Mutations in a minibinder directed at a Bacteroidota protein

The target was a peptidase C-terminal archaeal/bacterial domain-containing protein from Bacteroidota.

Target sequence: MKSLLHSVLIVSMLVMFANTTQAQCNPEPFTSGCIPKLASGFNFLKSYKIDGQGGAKTKVEYSYVFTKGTQYMINVCATGETTDGIVISLYDSNRNKLVSSKINDQYISAIAYPCNTTGIYYIQYTFDESNQFCGGSALGFKR

Starting minibinder sequence: EKLYEVKFSPEQMEIIKKYSPAFAKFIEKGNKKGLNKFTKKEAESLKAMYAIYLQSYEEDKAKQ

Backbone model:
């Protein structure tokens, strides 16, 4: 009797975990595809996964240390002909917004930032009211 | 909120088109719709994007 109860609880727990592990975004093709789309002369630093979990997350955020005198580019890649609906926003260490990839309700696939102050920067991806919740991004630099 | 006009000359647009067709399309679409005025931070972002492609253009010219 007690062993049957433990078996039922274990199976139920496994089903719950299996459901949560079946997230529907595979960002790998988008991160890989974004690296060669960095502008000519930019050297790759890091890629970022963009997984809004089908709209369950309103934002995805990473940080990186930028160095004074270095020029940075951050792009976005997703399914389809455009990256409409995924917005890159760059913030400084004081959380001031510096650059956005959405302007006048139009999307650009990349942003640029010539860094004048060494410090921690926040790279934030948000999802507009499109159906785009899955993508990838590449960060590059040029001195 | 003060708005700033951002225009690119035909020569600047040729540089933009060469290195980023997507950015050129964004600018051209905005011009057709009369959406060529921006906040200060937006204008700075657009000018920074152009500066990147101009630098790439100048570097490519120096290799020739």
């Amino acid at each position: 009797m007690k062993s049957l109860l433990h078996s039922v609880l274990i199976v139920s727990m496994l089903v719950m975990f299996a459901n949560t592990t079946q997230a529907q975004c595979n960002p790998e093709p988008f991160t890989s595809g974004c690296i060669p789309k960095l502008a000519s002369g930019f050297n790759f630093l890091k890629s970022y996964k963009i997984d809004g979990q089908g709209g369950a997350k309103t934002k995805v955020e990473y940080s990186y240390v930028f160095t004074k005198g270095t020029q940075y580019m951050i792009n976005v890649c997703a399914t389809g002909e455009t990256t409409d609906g995924i917005v890159i926003s760059l913030y400084d260490s004081n959380r001031n917004k510096l650059v956005s990839s959405k302007i006048n309700d139009q999307y650009i696939s990349a942003i640029a930032y010539p860094c004048n102050t060494t410090g921690i920067y926040y790279i934030q991806y948000t999802f507009d009211e499109s159906n785009q919740f899955c993508g990838g991004s590449a960060l590059g630099f040029k001195r | 909120e003060k708005l700033y006009e951002v225009k690119f000359s035909p020569e600047q647009m040729e540089i933009i088109k060469k290195y980023s067709p997507a950015f050129a399309k964004f600018i051209e679409k905005g011009n057709k719709k009369g959406l060529n005025k921006f906040t200060k931070k937006e204008a700075e972002s657009l000018k920074a994007m152009y500066a990147i492609y101009l630098q790439s253009y100048e570097e490519d010219k120096a290799k020739q």

All structures and binding effects described here were computed, and confirming them would take experiments.

The first design introduced Ser56Leu into helix 3 of the starting binder, which had no reliable placement on the target and hence no assignable contacts. This variant was predicted to bind less tightly than the start. It could not be placed either, leaving the loss unexplained, and the start remained the running best.

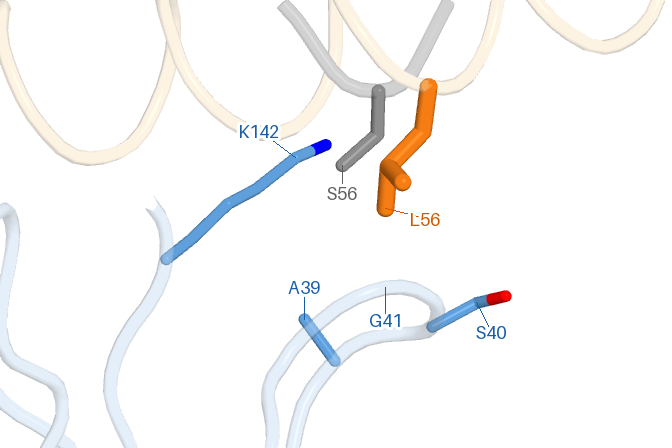
Ser56Leu near target Ala39, Ser40 and Lys142, with the old side chain in gray, the new one in orange and target residues in blue. Here and below, any dashes link polar atoms that lie close in one sampled model; the text goes by what most predictions agree on, which may be fewer bonds.

The next mutation, Lys41Asn, replaced a helix 3 lysine whose contacts were likewise undefined. With Lys41Asn, predicted binding improved. The binder now took up a well-defined position, with Asn41 resting against target Leu98 and hydrogen-bonding to its backbone. The short amide probably provided an anchor on this strand, and the design became the running best.

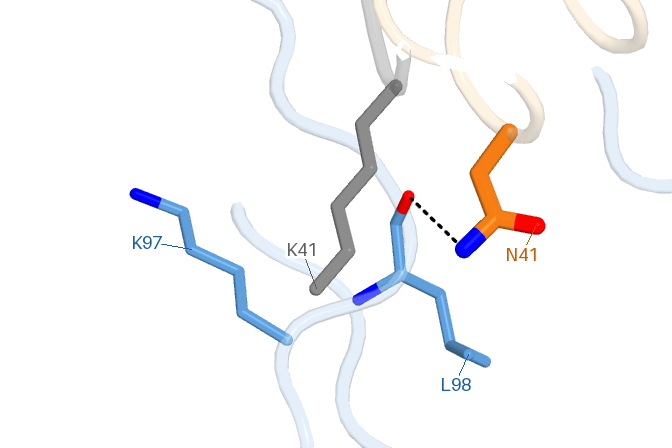
Lys41Asn beside target Lys97 and Leu98.

In that complex, binder Ser56 only grazed target Ser40. Ser56Thr was predicted to make the binder less potent at binding than the running best. Threonine sat more fully against Ser40, but the added contact brought no benefit, perhaps because even an extra methyl group was awkward beside this target loop.

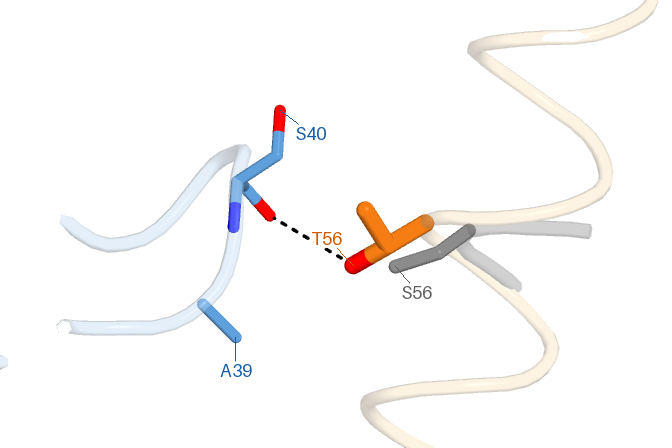
Ser56Thr beside target Ala39 and Ser40.

Asn41Gln lengthened the binder side chain that was hydrogen-bonded to the backbone of target Leu98. Bearing this substitution, the binder was expected to bind less strongly. Glutamine still touched Leu98 but lost the hydrogen bond, suggesting that the additional methylene carried the amide out of register.

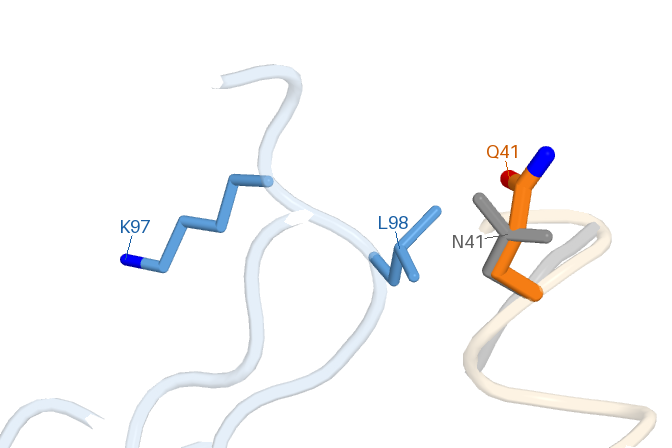
Asn41Gln with target Lys97 and Leu98.

Ala48Gln enlarged a helix 3 residue that lay against target Pro114. After this mutation, the computed affinity was far lower. The binder no longer had a dependable placement, possibly because glutamine could not fit where alanine had let the helix approach closely.

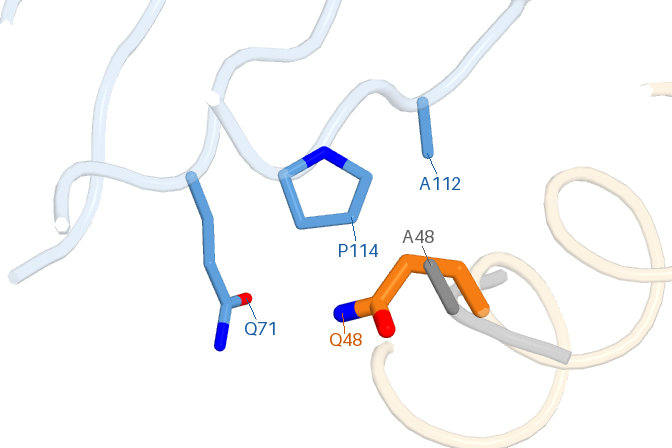
Ala48Gln near target Gln71, Ala112 and Pro114.

Ile52Ser, also in helix 3, removed a hydrophobic side chain that leaned on target Phe42. The variant was predicted to bind far more tightly than the running best. Ser52 hydrogen-bonded to target Lys142, and binder Ser45 moved its contact from target Val99 to Ala112, while binder Ala48 and Met49 left target Pro114 and Ala112, respectively. The smaller, polar residue apparently let the helix settle differently. Ile52Ser was carried forward with Lys41Asn.

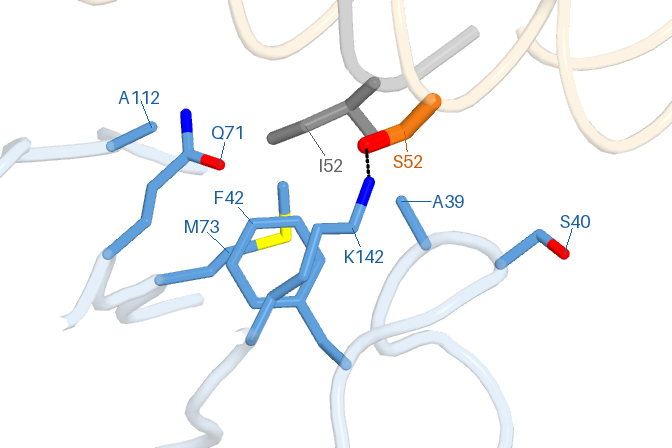
Ile52Ser among target Ala39, Phe42, Gln71 and Lys142.

Ser45Phe replaced the helix 3 serine that now nestled against target Ala112 and hydrogen-bonded to its backbone. With Ser45Phe, modelled binding weakened sharply. No reliable arrangement of the complex emerged. The ring could not supply the hydroxyl's hydrogen bond and was probably hard to accommodate so near the strand.

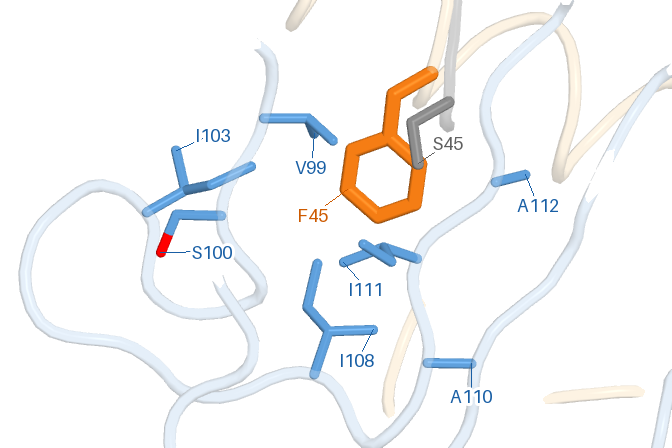
Ser45Phe among target Val99, Ile103, Ile108 and Ala112.

In helix 2, Ala22Glu added a charge at a position with no consistent target contact. The mutation was predicted to render the binder far less potent at binding than the running best. Glu22 formed a hydrogen bond to target Ser109, but the binder shifted on the target, which may have cost more than the bond returned.

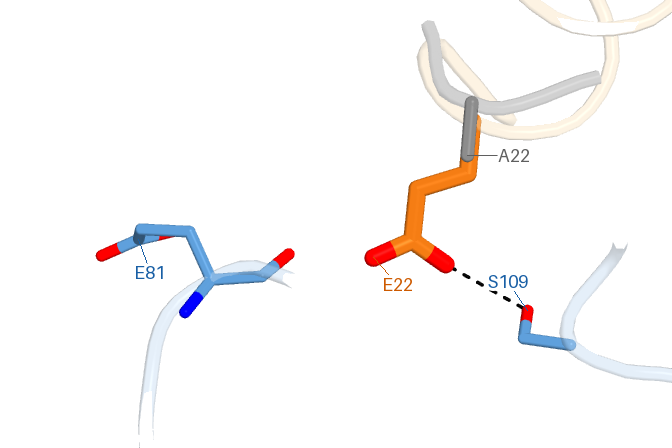
Ala22Glu near target Glu81 and Ser109.

Ser45Tyr exchanged the binder serine bonded to the target Ala112 backbone for an aromatic residue with its own hydroxyl. Bearing tyrosine, the binder was expected to bind much less strongly. Its position became uncertain, and a hydroxyl at the far end of a ring presumably could not substitute for one held close to the helix.

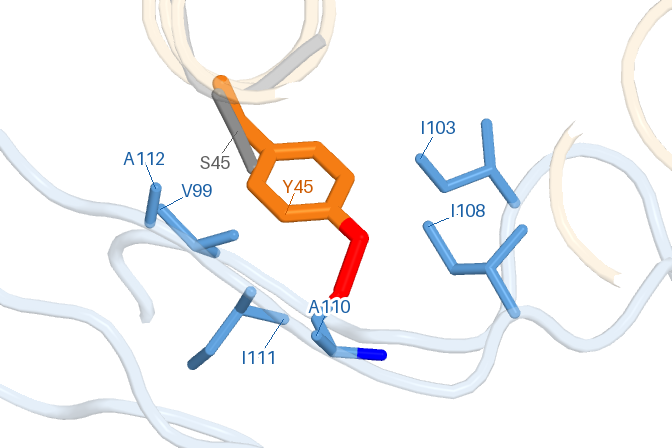
Ser45Tyr among target Val99, Ile103, Ala110 and Ala112.

Ser56Leu was then made in the running best, where the serine brushed target Ser40. After the mutation, predicted affinity was much lower. Leucine pressed against Ser40, and the hydrogen bond from binder Ser52 to target Lys142 disappeared. Bulk here may have disturbed the neighbouring helical turn.

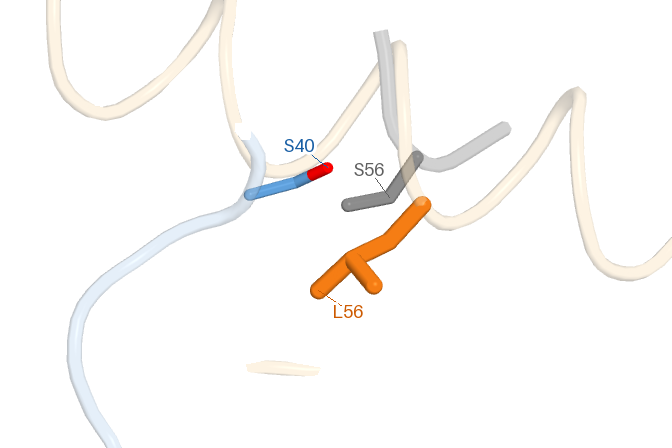
Ser56Leu beside target Ser40.

Gly30Leu gave a side chain to a helix 2 position that scarcely reached target Gln106. This variant was computed to bind more tightly than the running best. Leu30 lay against Gln106 and the binder shifted, bringing its Phe23 onto target Ile108, its Phe26 onto target Tyr107, and its Lys37 backbone into a hydrogen bond with target Asn104. Fuller coverage of this loop probably helped, as might leucine's greater helix propensity. The mutation was kept.

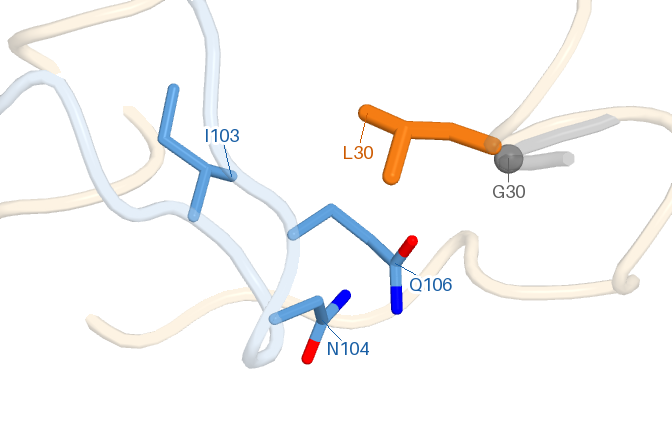
Gly30Leu near target Ile103, Asn104 and Gln106.

Ala22Glu was repeated on this background, in which the alanine still had no lasting target contact. With Ala22Glu, predicted binding improved. Glu22 lay along target Ile108 and hydrogen-bonded to both the backbone and side chain of target Ser109. Only Leu30 distinguished this design from the earlier glutamate variant, so the repositioning it brought probably allowed a better approach to the loop. This design became the running best.

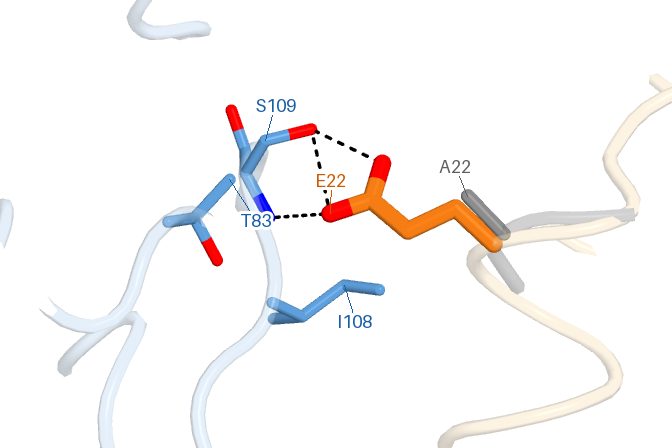
Ala22Glu near target Thr83, Ile108 and Ser109, with the old binder superimposed on the new pose.

Ser52Ile restored the original binder residue where serine now rested on target Ala39. The reversion was predicted to leave the binder far less potent at binding. Ile52 met target Phe42 and Gln71, binder Ala48 regained target Pro114, and binder Met49 reached target Met73 and Ala112. However, binder Asn41 lost its hydrogen bond to target Leu98, and binder Glu44 and Ser45 lost their packing against target Pro114 and Ala112, respectively. Isoleucine seemed to gain hydrophobic contact at the expense of the helix's overall seating.

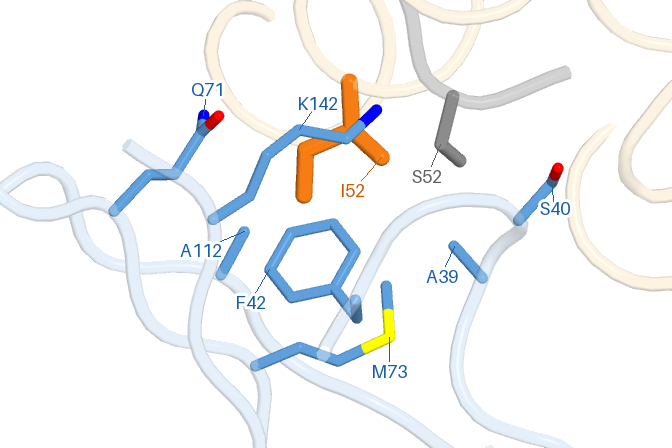
Ser52Ile among target Ala39, Phe42, Gln71 and Met73.

Ser56Leu was next applied where the serine had come to form a hydrogen bond with target Ser40. Bearing leucine, the binder was modelled as binding far less strongly. The new side chain only skimmed Ser40 and could not replace the bond. Since leucine had also fared poorly before that bond appeared, its size probably mattered too.

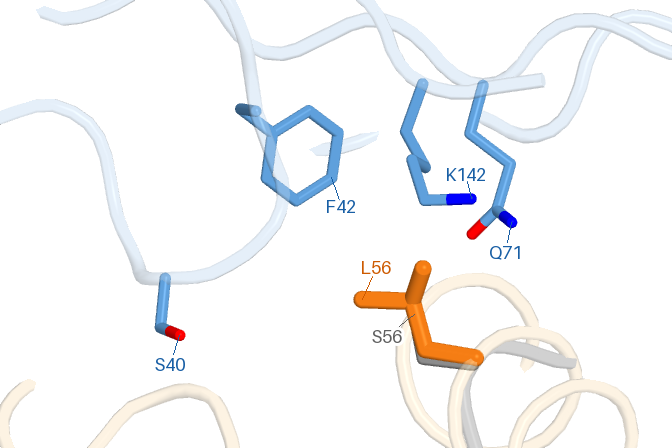
Ser56Leu near target Ser40, Phe42 and Lys142, with the old binder overlaid on the new pose.

Ser45Ile put a branched hydrophobic residue in place of the binder serine that touched target Ala112 and bonded to its backbone. Afterwards, the computed affinity was far lower. The binder could not be positioned with confidence, suggesting that aliphatic bulk was also a poor substitute for the small hydrogen-bonding group.

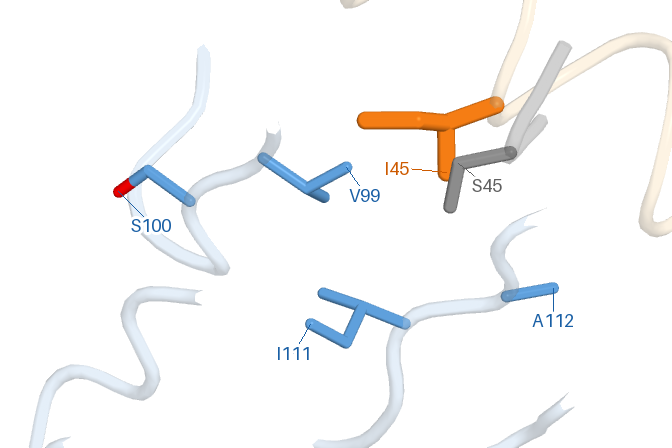
Ser45Ile beside target Val99, Ser100, Ile111 and Ala112.

Glu22Asp shortened the binder side chain that engaged target Ile108 and Ser109, while preserving its charge. The variant was predicted to bind less tightly than the running best. Asp22 made only glancing contact with Ser109, although binder Met49 gained contact with target Ile108 and binder Ser52 bonded to target Lys142. Glutamate's reach therefore appeared to matter beyond its charge.

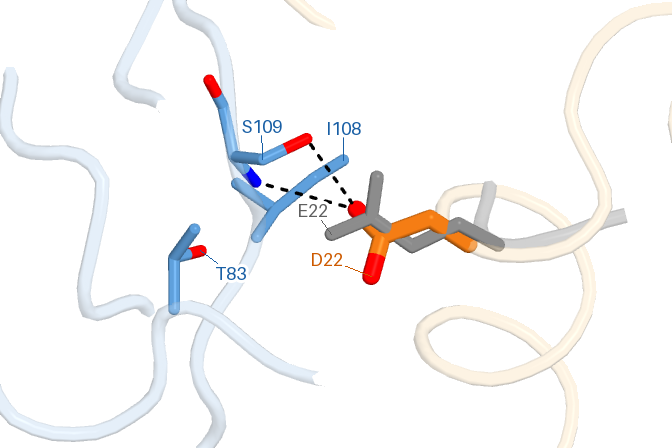
Glu22Asp near target Thr83, Ile108 and Ser109.

Asn41Trp placed a large ring where the binder's amide bonded to the target Leu98 backbone. With Asn41Trp, predicted binding weakened greatly. Tryptophan bonded instead to the backbone of target Lys97 and lay across Lys97, Val99 and Ser100. The binder moved, bringing its Lys33 and Leu35 against target Gln106 and its Phe38 against target Asn104. It lost the hydrogen bonds from its Leu35 to target Asn104 and its Ser45 to target Ala112, along with its Glu44 contact on target Pro114. These losses probably outweighed the new packing.

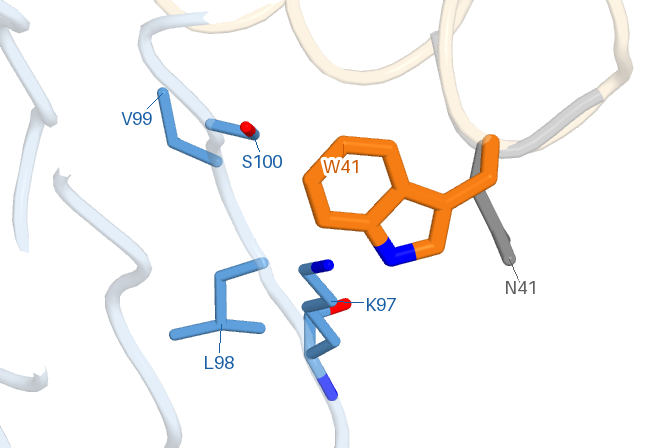
Asn41Trp beside target Lys97, Leu98, Val99 and Ser100, with the old binder superimposed on the new pose.

Ser45Phe was repeated with Leu30 and Glu22 present, again removing the binder serine bonded to the target Ala112 backbone. It was predicted to make the binder less potent at binding than the running best, though the drop was milder than before. The ring lodged among target Val99, Ile103, Ile108, Ala110, Ile111 and Ala112. Binder Met49 moved from target Ala110 to Met73, and binder Ser52 bonded to the target Ser40 backbone. Even this extensive packing apparently did not make up for serine's close fit and hydrogen bond.

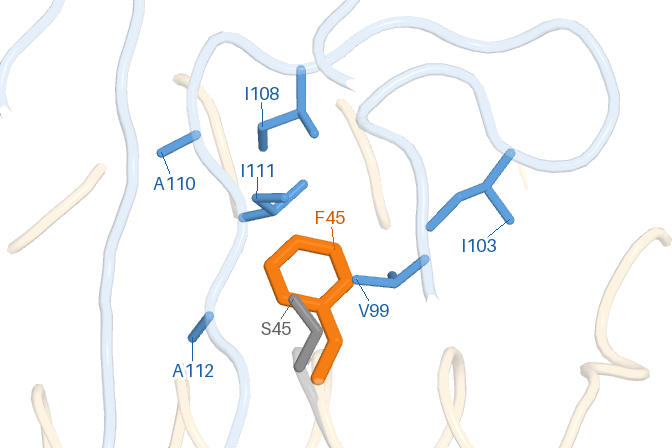
Ser45Phe among target Val99, Ile103, Ile108, Ala110, Ile111 and Ala112.

The best design overall combined Ala22Glu, Gly30Leu, Lys41Asn and Ile52Ser. It had a confidently modelled interface and was predicted to bind far more tightly than the start.

Final sequence: EKLYEVKFSPEQMEIIKKYSPEFAKFIEKLNKKGLNKFTKNEAESLKAMYASYLQSYEEDKAKQ

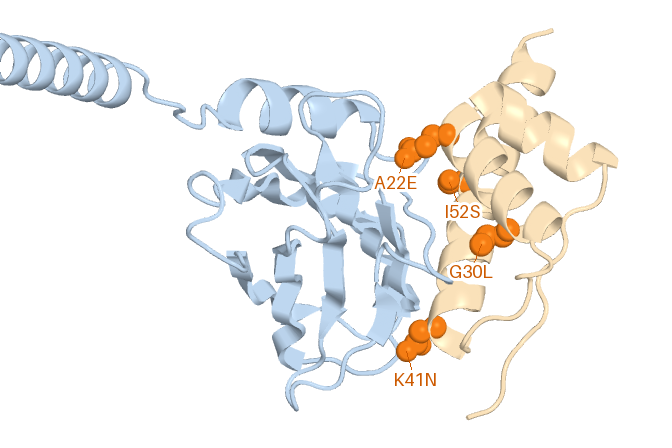
The final complex, with the target in pale blue, the binder in pale orange and the side chains that differ from the start as orange spheres.

The predictions favored a binder that covered the target loop from Ile103 to Ser109 with larger side chains. In helix 2, Phe23, Phe26 and Leu30 supplied the hydrophobic surface, while Glu22 reached target Ser109, a benefit seen only with Leu30 present and not matched by aspartate. The backbone of binder Leu35 and Lys37 hydrogen-bonded to target Asn104, and binder Phe38 and Glu42 lay against target Ile103. Of these positions, only 22 and 30 were tested by mutation.

Along helix 3, the predictions favored short, polar side chains: asparagine at 41 and serine at 45 for the backbone of target Leu98 and Ala112, and serines at 52 and 56 beside target Ala39 and Ser40. Binder Glu44, Met49 and Gln55 completed this face, meeting target Pro114, Ala110 and Lys142, respectively. The changes to avoid were larger residues at binder positions 41, 45, 52 and 56, and glutamine in place of Ala48, all of which lowered predicted binding, in several cases despite adding contacts.